# Side-chain replacements in a nanobody against arsenate reductase

The target was arsenate reductase from Alphaproteobacteria.

Target sequence: MEYSLIYYPKCSTCVKGLALLHEHGMKPQLINYMTEGLSETQIAQIGRMIGSVRAIIREKTAIEKGVELDQSDDALIAAIVSDLSLLQRPILIKVDEAIVGRPIEAMLALK

Starting nanobody, numbered sequentially along the chain: QVQLQESGGGLVQAGGSLRLSCAASGRTSSNYIMGWFRKAPGKEREFVAAISLLDGRTYYADSVKGRFAFSRDNAKNTVYLQMNSLKPEDTAVYYCVAGHAFPVKPEDPERYFYWGQGTQVTVSS

This is the structural model for those sequences.
Amino acid sequence: MEYSLIYYPKCSTCVKGLALLHEHGMKPQLINYMTEGLSETQIAQIGRMIGSVRAIIREKTAIEKGVELDQSDDALIAAIVSDLSLLQRPILIKVDEAIVGRPIEAMLALK
Amino acid sequence: QVQLQESGGGLVQAGGSLRLSCAASGRTSSNYIMGWFRKAPGKEREFVAAISLLDGRTYYADSVKGRFAFSRDNAKNTVYLQMNSLKPEDTAVYYCVAGHAFPVKPEDPERYFYWGQGTQVTVSS
Repeated sequence: MEYSLIYYPKCSTCVKGLALLHEHGMKPQLINYMTEGLSETQIAQIGRMIGSVRAIIREKTAIEKGVELDQSDDALIAAIVSDLSLLQRPILIKVDEAIVGRPIEAMLALK
Repeated sequence: QVQLQESGGGLVQAGGSLRLSCAASGRTSSNYIMGWFRKAPGKEREFVAAISLLDGRTYYADSVKGRFAFSRDNAKNTVYLQMNSLKPEDTAVYYCVAGHAFPVKPEDPERYFYWGQGTQVTVSS
């Protein structure tokens, strides 16, 4: 089954999440989004697949950086495009479905 | 699963044109990037071109830029690659490919889950 994992190798949750996926026979393509980049359209589509743009923002990081969390979806997407450290990770993608791996076990729902 | 069927290959004189088609069937999605790689005997697979079905953005290898152009027919789940000003060095088997459009590293063959069977393009001098 084709999986992609939006992932940052220095994030401990991403490392633990990947190990969990491997334990369950899931072998995602790894996408280091911090070095590869993501476009506004890609981030918007991830938000649509998850059902929430707010769910793909690292809330604590946004607060530390002075990003207002009660903005419109478009404004939040633009903020994430401008600073990819705001993007929540890991995110597991299976074709038209995506899920944030927090907790990491949530990703097993896409098995 | 997605199945990819190439067509449009053949023999053409240098300076000529061909149009490759790749039809996708099965579980298709606008979340894919589709494209072409080529393999000549004795060479590694080489990225040719790709188009994101998510946003329509196109990518071309430097060796084909300005000579090859994409179009697509979303109703038929088909992408087309118009190949103009063909050179003998374009001779190869051309493989249609598909992967996720999140994010895109179009030149990396490991980013593509699906590969077609290939179509031969031969450019005679």

Every structure and binding outcome described here was computed, and none was measured.

## Trial 1: Asparagine in place of Pro103, histidine in place of Tyr114

In the binder's CDR3, Pro103 rested against target Ile31, Glu36 and Leu38, while Tyr114 packed against and hydrogen-bonded to target Glu2. Together, the replacements produced tighter predicted binding, and this variant became the template.

His114 preserved both interactions with Glu2. Asn103 made no stable contact, and binder Arg111 lost a backbone hydrogen bond to target Gln29. The contacts did not explain the gain, although removing proline may have relaxed the loop.

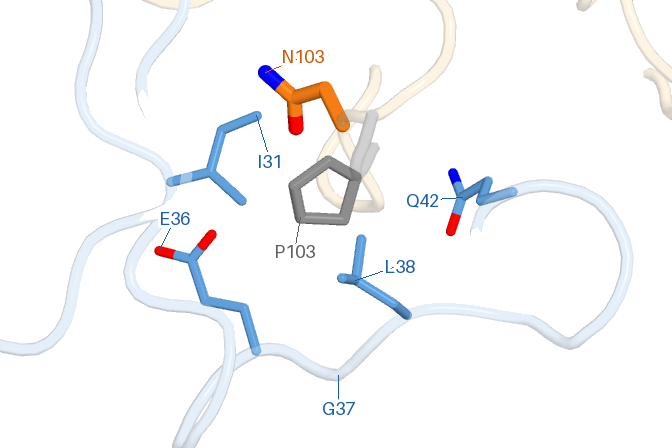
Asparagine in place of Pro103 near target Ile31, Glu36 and Leu38, with the old side chain gray, the new one orange and target residues blue. The close-ups each come from a single predicted structure, whose polar contacts are dashed; the text goes by what most predictions agree on, which may be fewer bonds.

## Trial 2: Asparagine in place of His100, aspartate in place of Arg111

His100 in CDR3 lay along target Glu2, Tyr3 and Ser4, hydrogen-bonding to Ser4 and the Glu2 backbone. Binder Arg111 formed a salt bridge with target Glu36. The pair's predicted effect on binding was strongly unfavorable, and the template was kept.

Asn100 retained only the bond to Ser4, and Asp111 merely grazed target Gln29. Lost ring packing and a negative charge near Glu36 were both plausible causes.

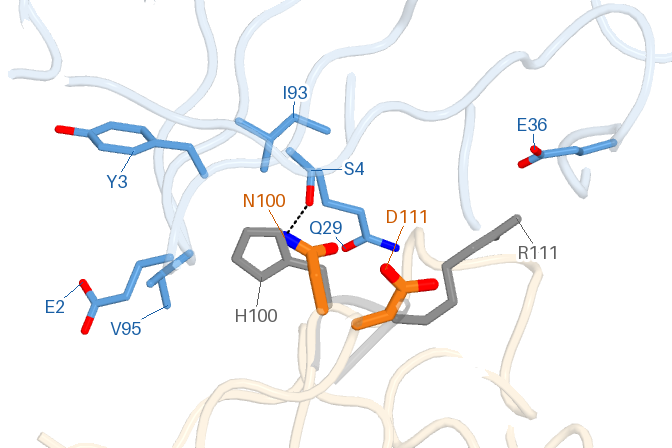
Asparagine in place of His100 and aspartate in place of Arg111, with target Glu2, Tyr3, Ser4 and Glu36.

## Trial 3: Leucine in place of Asp55

Asp55 in CDR2 only brushed target Thr41. The binder with leucine here was a far weaker predicted hit than the template and was set aside.

No reliable bound arrangement emerged. So slight a contact could not explain the loss, but aspartate often stabilizes turns, and it may have shaped CDR2.

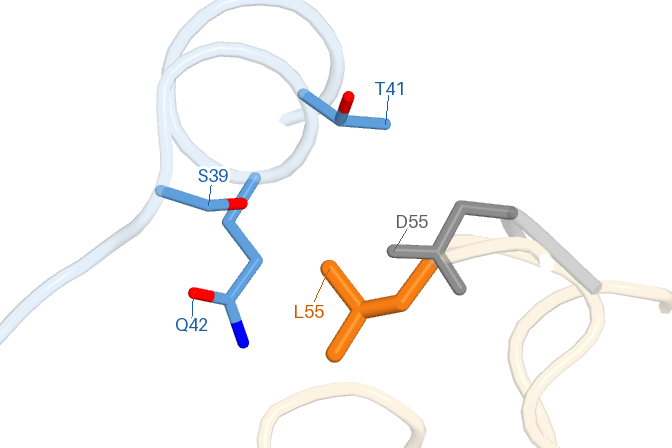
Leucine in place of Asp55, with target Ser39, Thr41 and Gln42.

## Trial 4: Phenylalanine in place of Asn31

Asn31 in CDR1 packed against target Gln45 and hydrogen-bonded to Gln45, Asp96 and the Val95 backbone. With phenylalanine present, the binder's modelled hold loosened greatly, so asparagine stayed.

The ring lay against target Gln45, Met49 and Asp96 but could form none of those bonds. Its packing apparently did not repay their loss.

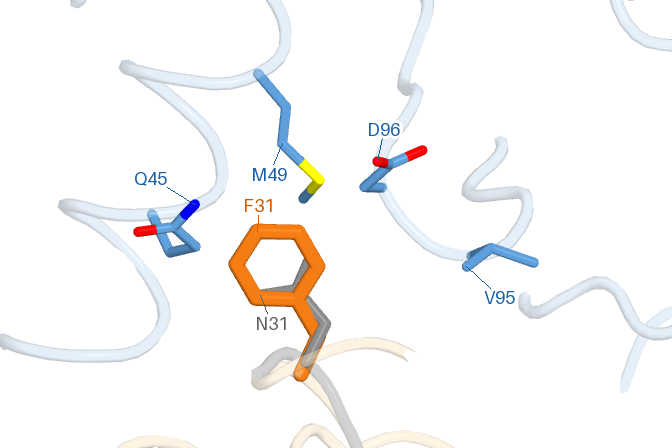
Phenylalanine in place of Asn31, with target Gln45, Met49, Val95 and Asp96.

## Trial 5: Tyrosine in place of Asn31, asparagine in place of Val104

The template's Asn31 bonded to target Gln45, Val95 and Asp96, whereas Val104 in CDR3 scarcely reached target Gln42. The computed verdict was essentially unchanged binding, and neither replacement was adopted.

Tyr31 packed as phenylalanine had, also without the hydrogen bonds. Asn104, however, bonded to target Gln42 and the Gly37 backbone, and binder Arg111 gained a bond to the target's Leu30 backbone. These gains may have offset a loss, or tyrosine may have suited the polar site better than phenylalanine.

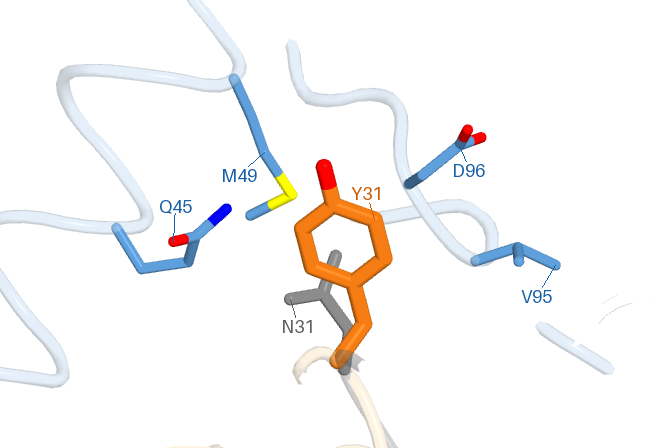
Tyrosine in place of Asn31, with target Gln45, Met49, Val95 and Asp96.

## Trial 6: Phenylalanine in place of Tyr32, histidine in place of Tyr112

Tyr32 in CDR1 hydrogen-bonded to target Glu2, and Tyr112 in CDR3 skimmed target Gln29. The replacements produced much weaker predicted binding and were discarded.

Phe32, lacking a hydroxyl, had no lasting target contact, while His112 remained at the fringe of Gln29. The missing bond was a likely contributor, but the pairing left each replacement's share uncertain.

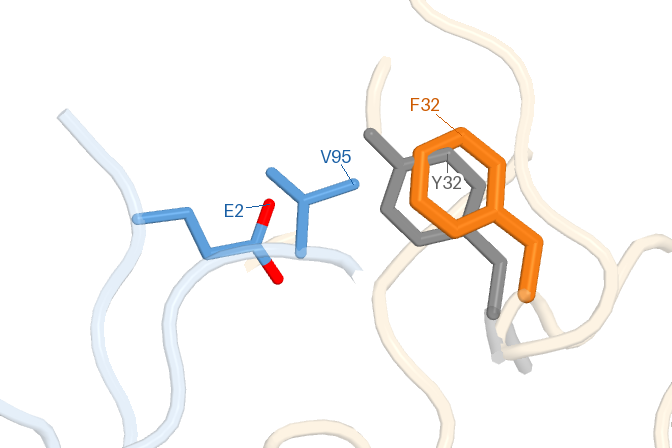
Phenylalanine in place of Tyr32, with target Glu2 and Val95.

## Trial 7: Isoleucine in place of Arg27, glutamine in place of Tyr112

Arg27 in CDR1 packed against target Val95 and formed a salt bridge with Glu97, though it also approached the like-charged Lys94. Binder Tyr112 had only its marginal contact with target Gln29. The predicted effect was unfavorable, and the template stood.

Ile27 made no persistent contact, and Gln112 stayed marginal. Binder His100 also lost its packing against target Tyr3 and its bond to Ser4. Arginine's reach and charge may have been worth more than any repulsion from Lys94, although position 112 could also have contributed.

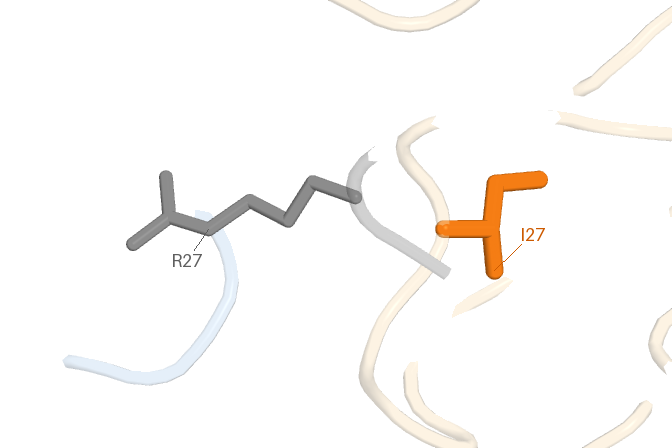
Isoleucine in place of Arg27, with the old binder laid onto the new pose and no target residue near enough to draw.

## Trial 8: Leucine in place of Phe102, tyrosine in place of His114

Phe102 in CDR3 sat among target Gln42, Gln45, Ile46, Met49 and Ile93, a largely hydrophobic patch. Binder His114 packed against and bonded to target Glu2. This variant was a predicted hit comparable to the template, which was retained.

Leu102 kept Gln42, Ile46 and Ile93, and Tyr114 engaged Glu2 as histidine had. Binder His100 gave up packing against target Glu2 and Tyr3 and its bond to Ser4, but gained Val95. A smaller hydrophobic side chain seemed sufficient for the patch.

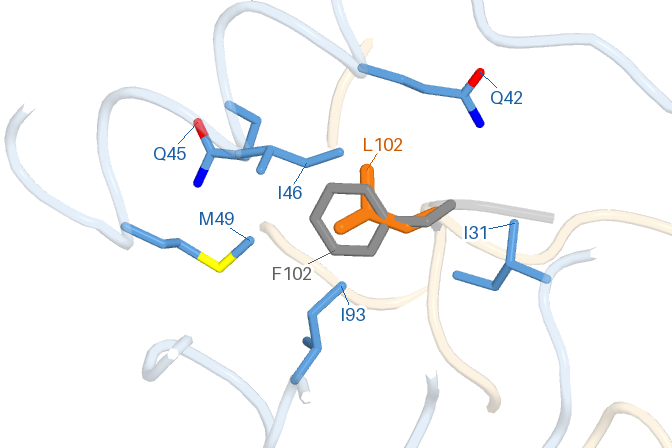
Leucine in place of Phe102, with target Gln42, Gln45, Ile46, Met49 and Ile93.

## Trial 9: Proline in place of Phe102

The template's Phe102 covered the patch around target Ile46, Met49 and Ile93. With proline there, the predicted hold loosened sharply, and phenylalanine was kept.

The complex could not be modelled with confidence. Proline probably fell short of a surface that leucine could still reach, and its backbone constraint may have distorted CDR3.

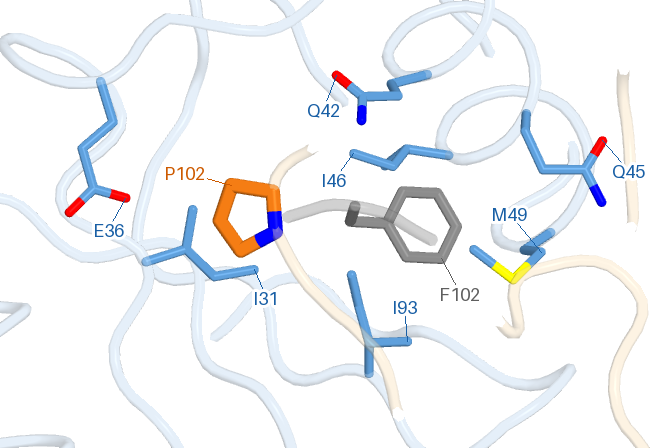
Proline in place of Phe102, laid onto the earlier design's pose, with target Ile46, Met49 and Ile93.

## Trial 10: Isoleucine in place of Phe113

Phe113 in CDR3 packed against target Glu2. The computed verdict on isoleucine was reduced binding, so it was not carried forward.

Ile113 touched target Met1 instead, and binder Arg111 regained packing and a backbone bond with target Gln29. A flat ring may have fitted this end of the target better than a branched side chain.

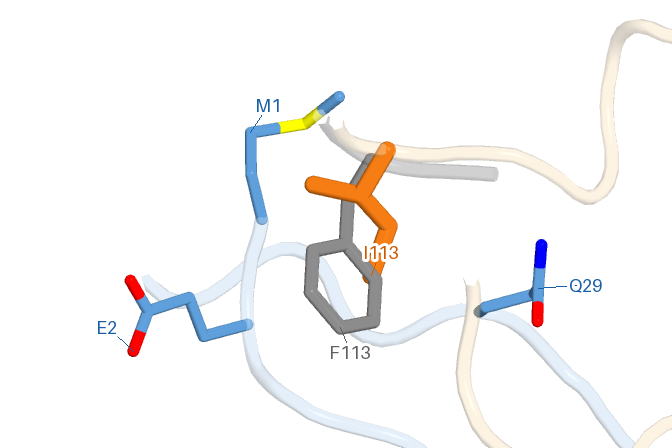
Isoleucine in place of Phe113, with target Met1, Glu2 and Gln29.

## Trial 11: Lysine in place of Arg111

Arg111 in CDR3 paired with the negative charge of target Glu36. Lysine produced virtually unaltered predicted binding, and arginine remained.

Lys111 traded the salt bridge for a hydrogen bond to the target's Leu30 backbone. That particular bridge therefore seemed dispensable when a long, positive side chain could find another partner.

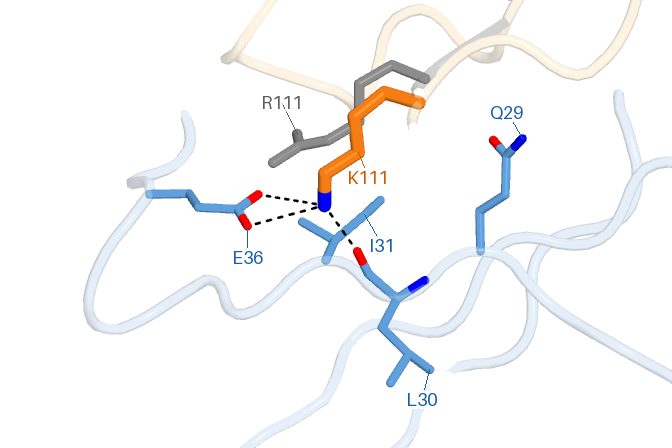
Lysine in place of Arg111, with target Gln29, Leu30 and Glu36.

## Trial 12: Leucine in place of Asn31, glutamine in place of Phe113

Binder Asn31 supplied hydrogen bonds to target Gln45, Val95 and Asp96, and binder Phe113 rested on target Glu2. The predicted effect was strongly unfavorable, and both replacements were dropped.

No dependable pose was found. Leucine could not reproduce asparagine's bonds, and glutamine lacked the ring, so either or both could have been responsible.

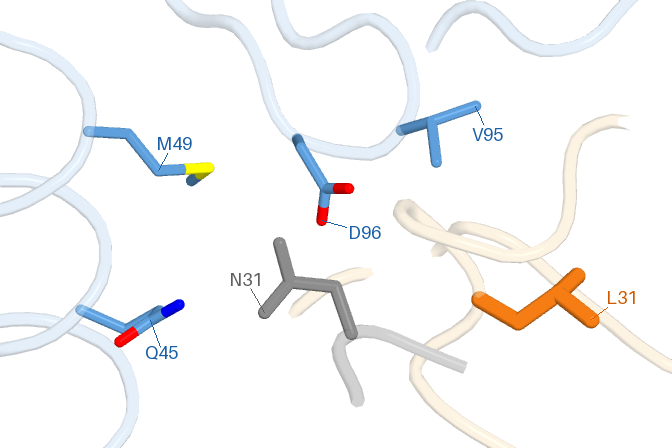
Leucine in place of Asn31, laid onto the earlier design's pose, with target Gln45, Val95 and Asp96.

## Trial 13: Proline in place of Val104

Val104 in CDR3 made only glancing contact with target Gln42. The proline variant was a predicted hit on a par with the template and did not displace it.

Pro104 packed against target Ile31 and Glu36, and binder Arg111 recovered its contacts with target Gln29. The loop apparently accommodated proline here, but the added contacts brought no clear benefit.

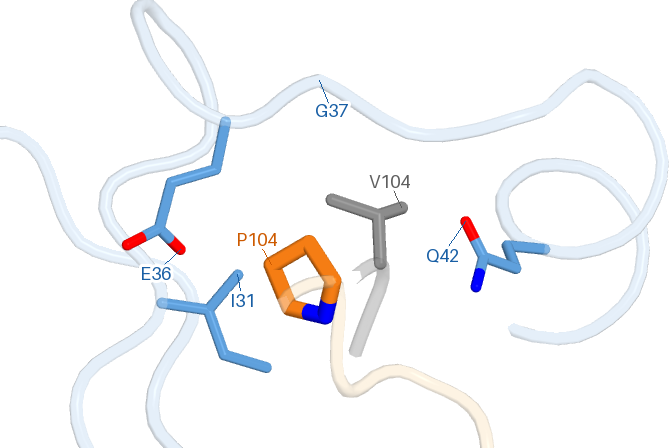
Proline in place of Val104, with target Ile31, Glu36 and Gln42.

## Trial 14: Valine in place of Phe113

The ring of binder Phe113 lay against target Glu2. With valine present, the modelled hold loosened, and the template was unchanged.

Val113 still touched Glu2, and binder Arg111 regained its backbone bond to target Gln29, but binder His100 lost contact with target Tyr3. As with isoleucine, a smaller, branched side chain seemed a poor substitute for the ring.

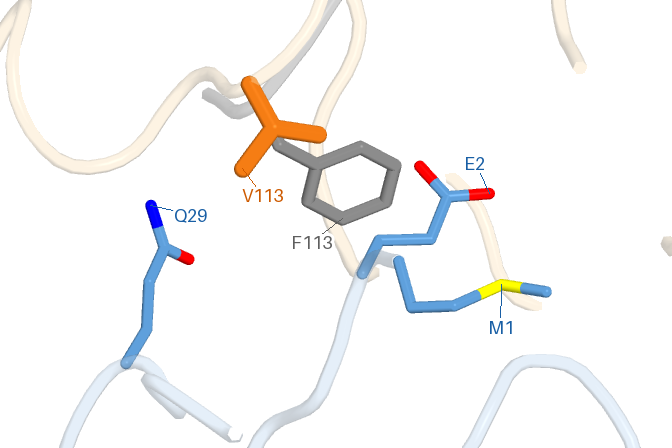
Valine in place of Phe113, with target Met1, Glu2 and Gln29.

## Trial 15: Glycine in place of Ala101, tyrosine in place of Phe113

In CDR3, the Ala101 backbone hydrogen-bonded to target Gln42, and Phe113 packed against target Glu2. The computed verdict was greatly reduced binding, and the pair was set aside.

Gly101 kept the bond, and Tyr113 touched both Glu2 and target Gln29, so the contacts offered no explanation. Glycine may have made the loop too flexible, or the added hydroxyl may have fitted poorly.

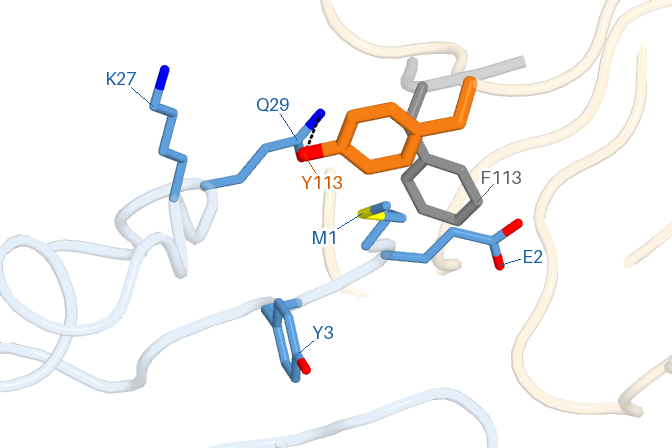
Tyrosine in place of Phe113, with target Met1, Glu2, Tyr3 and Gln29.

## Trial 16: Phenylalanine in place of Tyr32

Binder Tyr32, hydrogen-bonded to target Glu2, was now replaced alone. Phenylalanine produced weaker predicted binding, so tyrosine stayed.

Phe32 packed against target Val95 but lost the bond, which pointed to the value of the hydroxyl. The loss was smaller than in trial 6, suggesting that His112 had added a cost there.

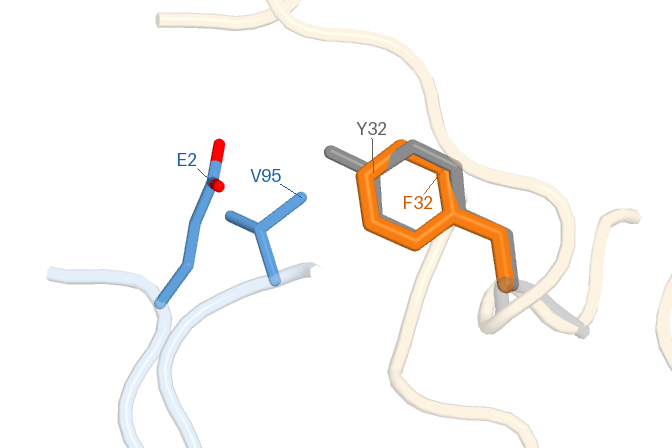
Phenylalanine in place of Tyr32, with target Glu2 and Val95.

## Trial 17: Tyrosine in place of His114

Binder His114 packed against and hydrogen-bonded to target Glu2. Restoring the starting tyrosine had a negligible predicted effect, and histidine was retained.

Tyr114 made the same contacts, so either polar ring appeared adequate. Because this variant differed from the starting design only by Asn103, it also traced the gain in trial 1 mainly to that position.

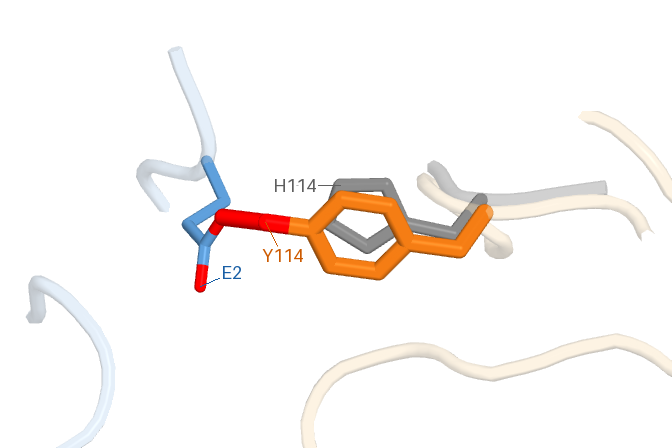
Tyrosine in place of His114, with target Glu2.

## Trial 18: Threonine in place of Asn103

Asn103 in CDR3 had no stable contact with the target. The binder with threonine was a stronger predicted hit and became the template.

The Thr103 backbone hydrogen-bonded to target Gln42. Binder His100 gained packing against target Val95, binder Val104 against target Gly37, and binder Phe113 against target Tyr3. Since the new bond came from the backbone, threonine probably helped by settling the loop into a closer fit.

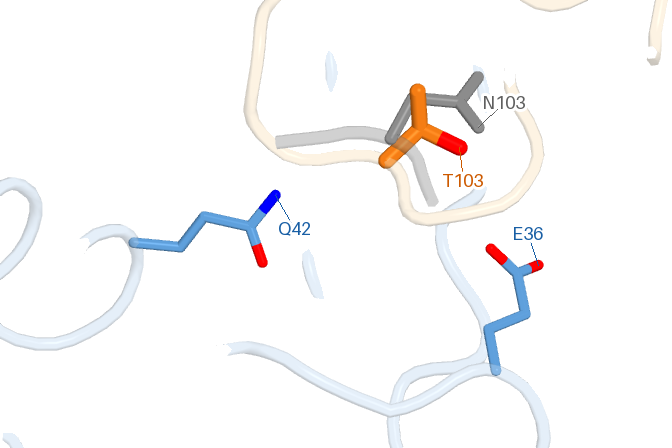
Threonine in place of Asn103, with target Glu36 and Gln42.

## The resulting design

The best design carried threonine in place of Pro103 and histidine in place of Tyr114. It was predicted to bind far better than the starting nanobody, with a confidently modelled interface.

Final sequence: QVQLQESGGGLVQAGGSLRLSCAASGRTSSNYIMGWFRKAPGKEREFVAAISLLDGRTYYADSVKGRFAFSRDNAKNTVYLQMNSLKPEDTAVYYCVAGHAFTVKPEDPERYFHWGQGTQVTVSS

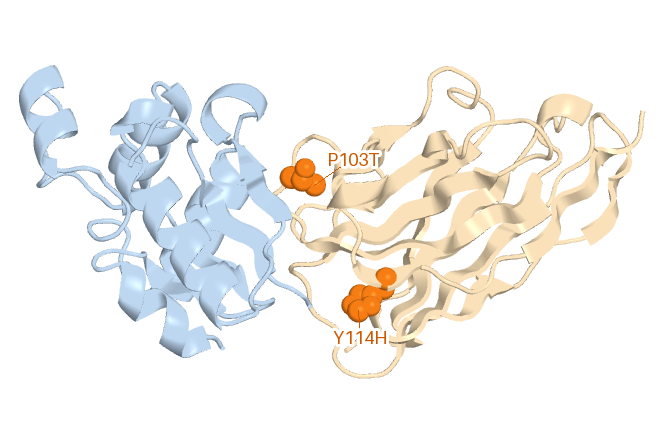
The final complex, with the target pale blue, the binder pale orange and side chains that differ from the start as orange spheres.

## What the target wants from a binder

The predictions favored a CDR3 with a sizable hydrophobic residue at 102, phenylalanine or leucine, against target Ile46 and Ile93. At binder position 103 they preferred threonine to asparagine, and asparagine to proline. The final model also placed binder His100 along target Glu2 to Ser4, and binder Leu54 against target Thr41, Gln42 and Gln45, although neither was tested alone.

Around target Glu2, the predictions favored rings on the binder: tyrosine at 32, phenylalanine at 113, and histidine or tyrosine at 114. Binder Asn31 suited the polar groups of target Gln45, Val95 and Asp96. Arginine and lysine served equally at binder position 111, and position 104 appeared tolerant.

The binder replacements that the predictions disfavored individually were phenylalanine at 31 or 32, leucine at 55, proline at 102, and isoleucine or valine at 113. Replacements at 27, 100, 101 and 112, and aspartate at 111, fared poorly only in pairs, so their separate costs remained uncertain. Overall, added contacts did not reliably improve predicted binding, and the gains appeared to come from how CDR3 was seated.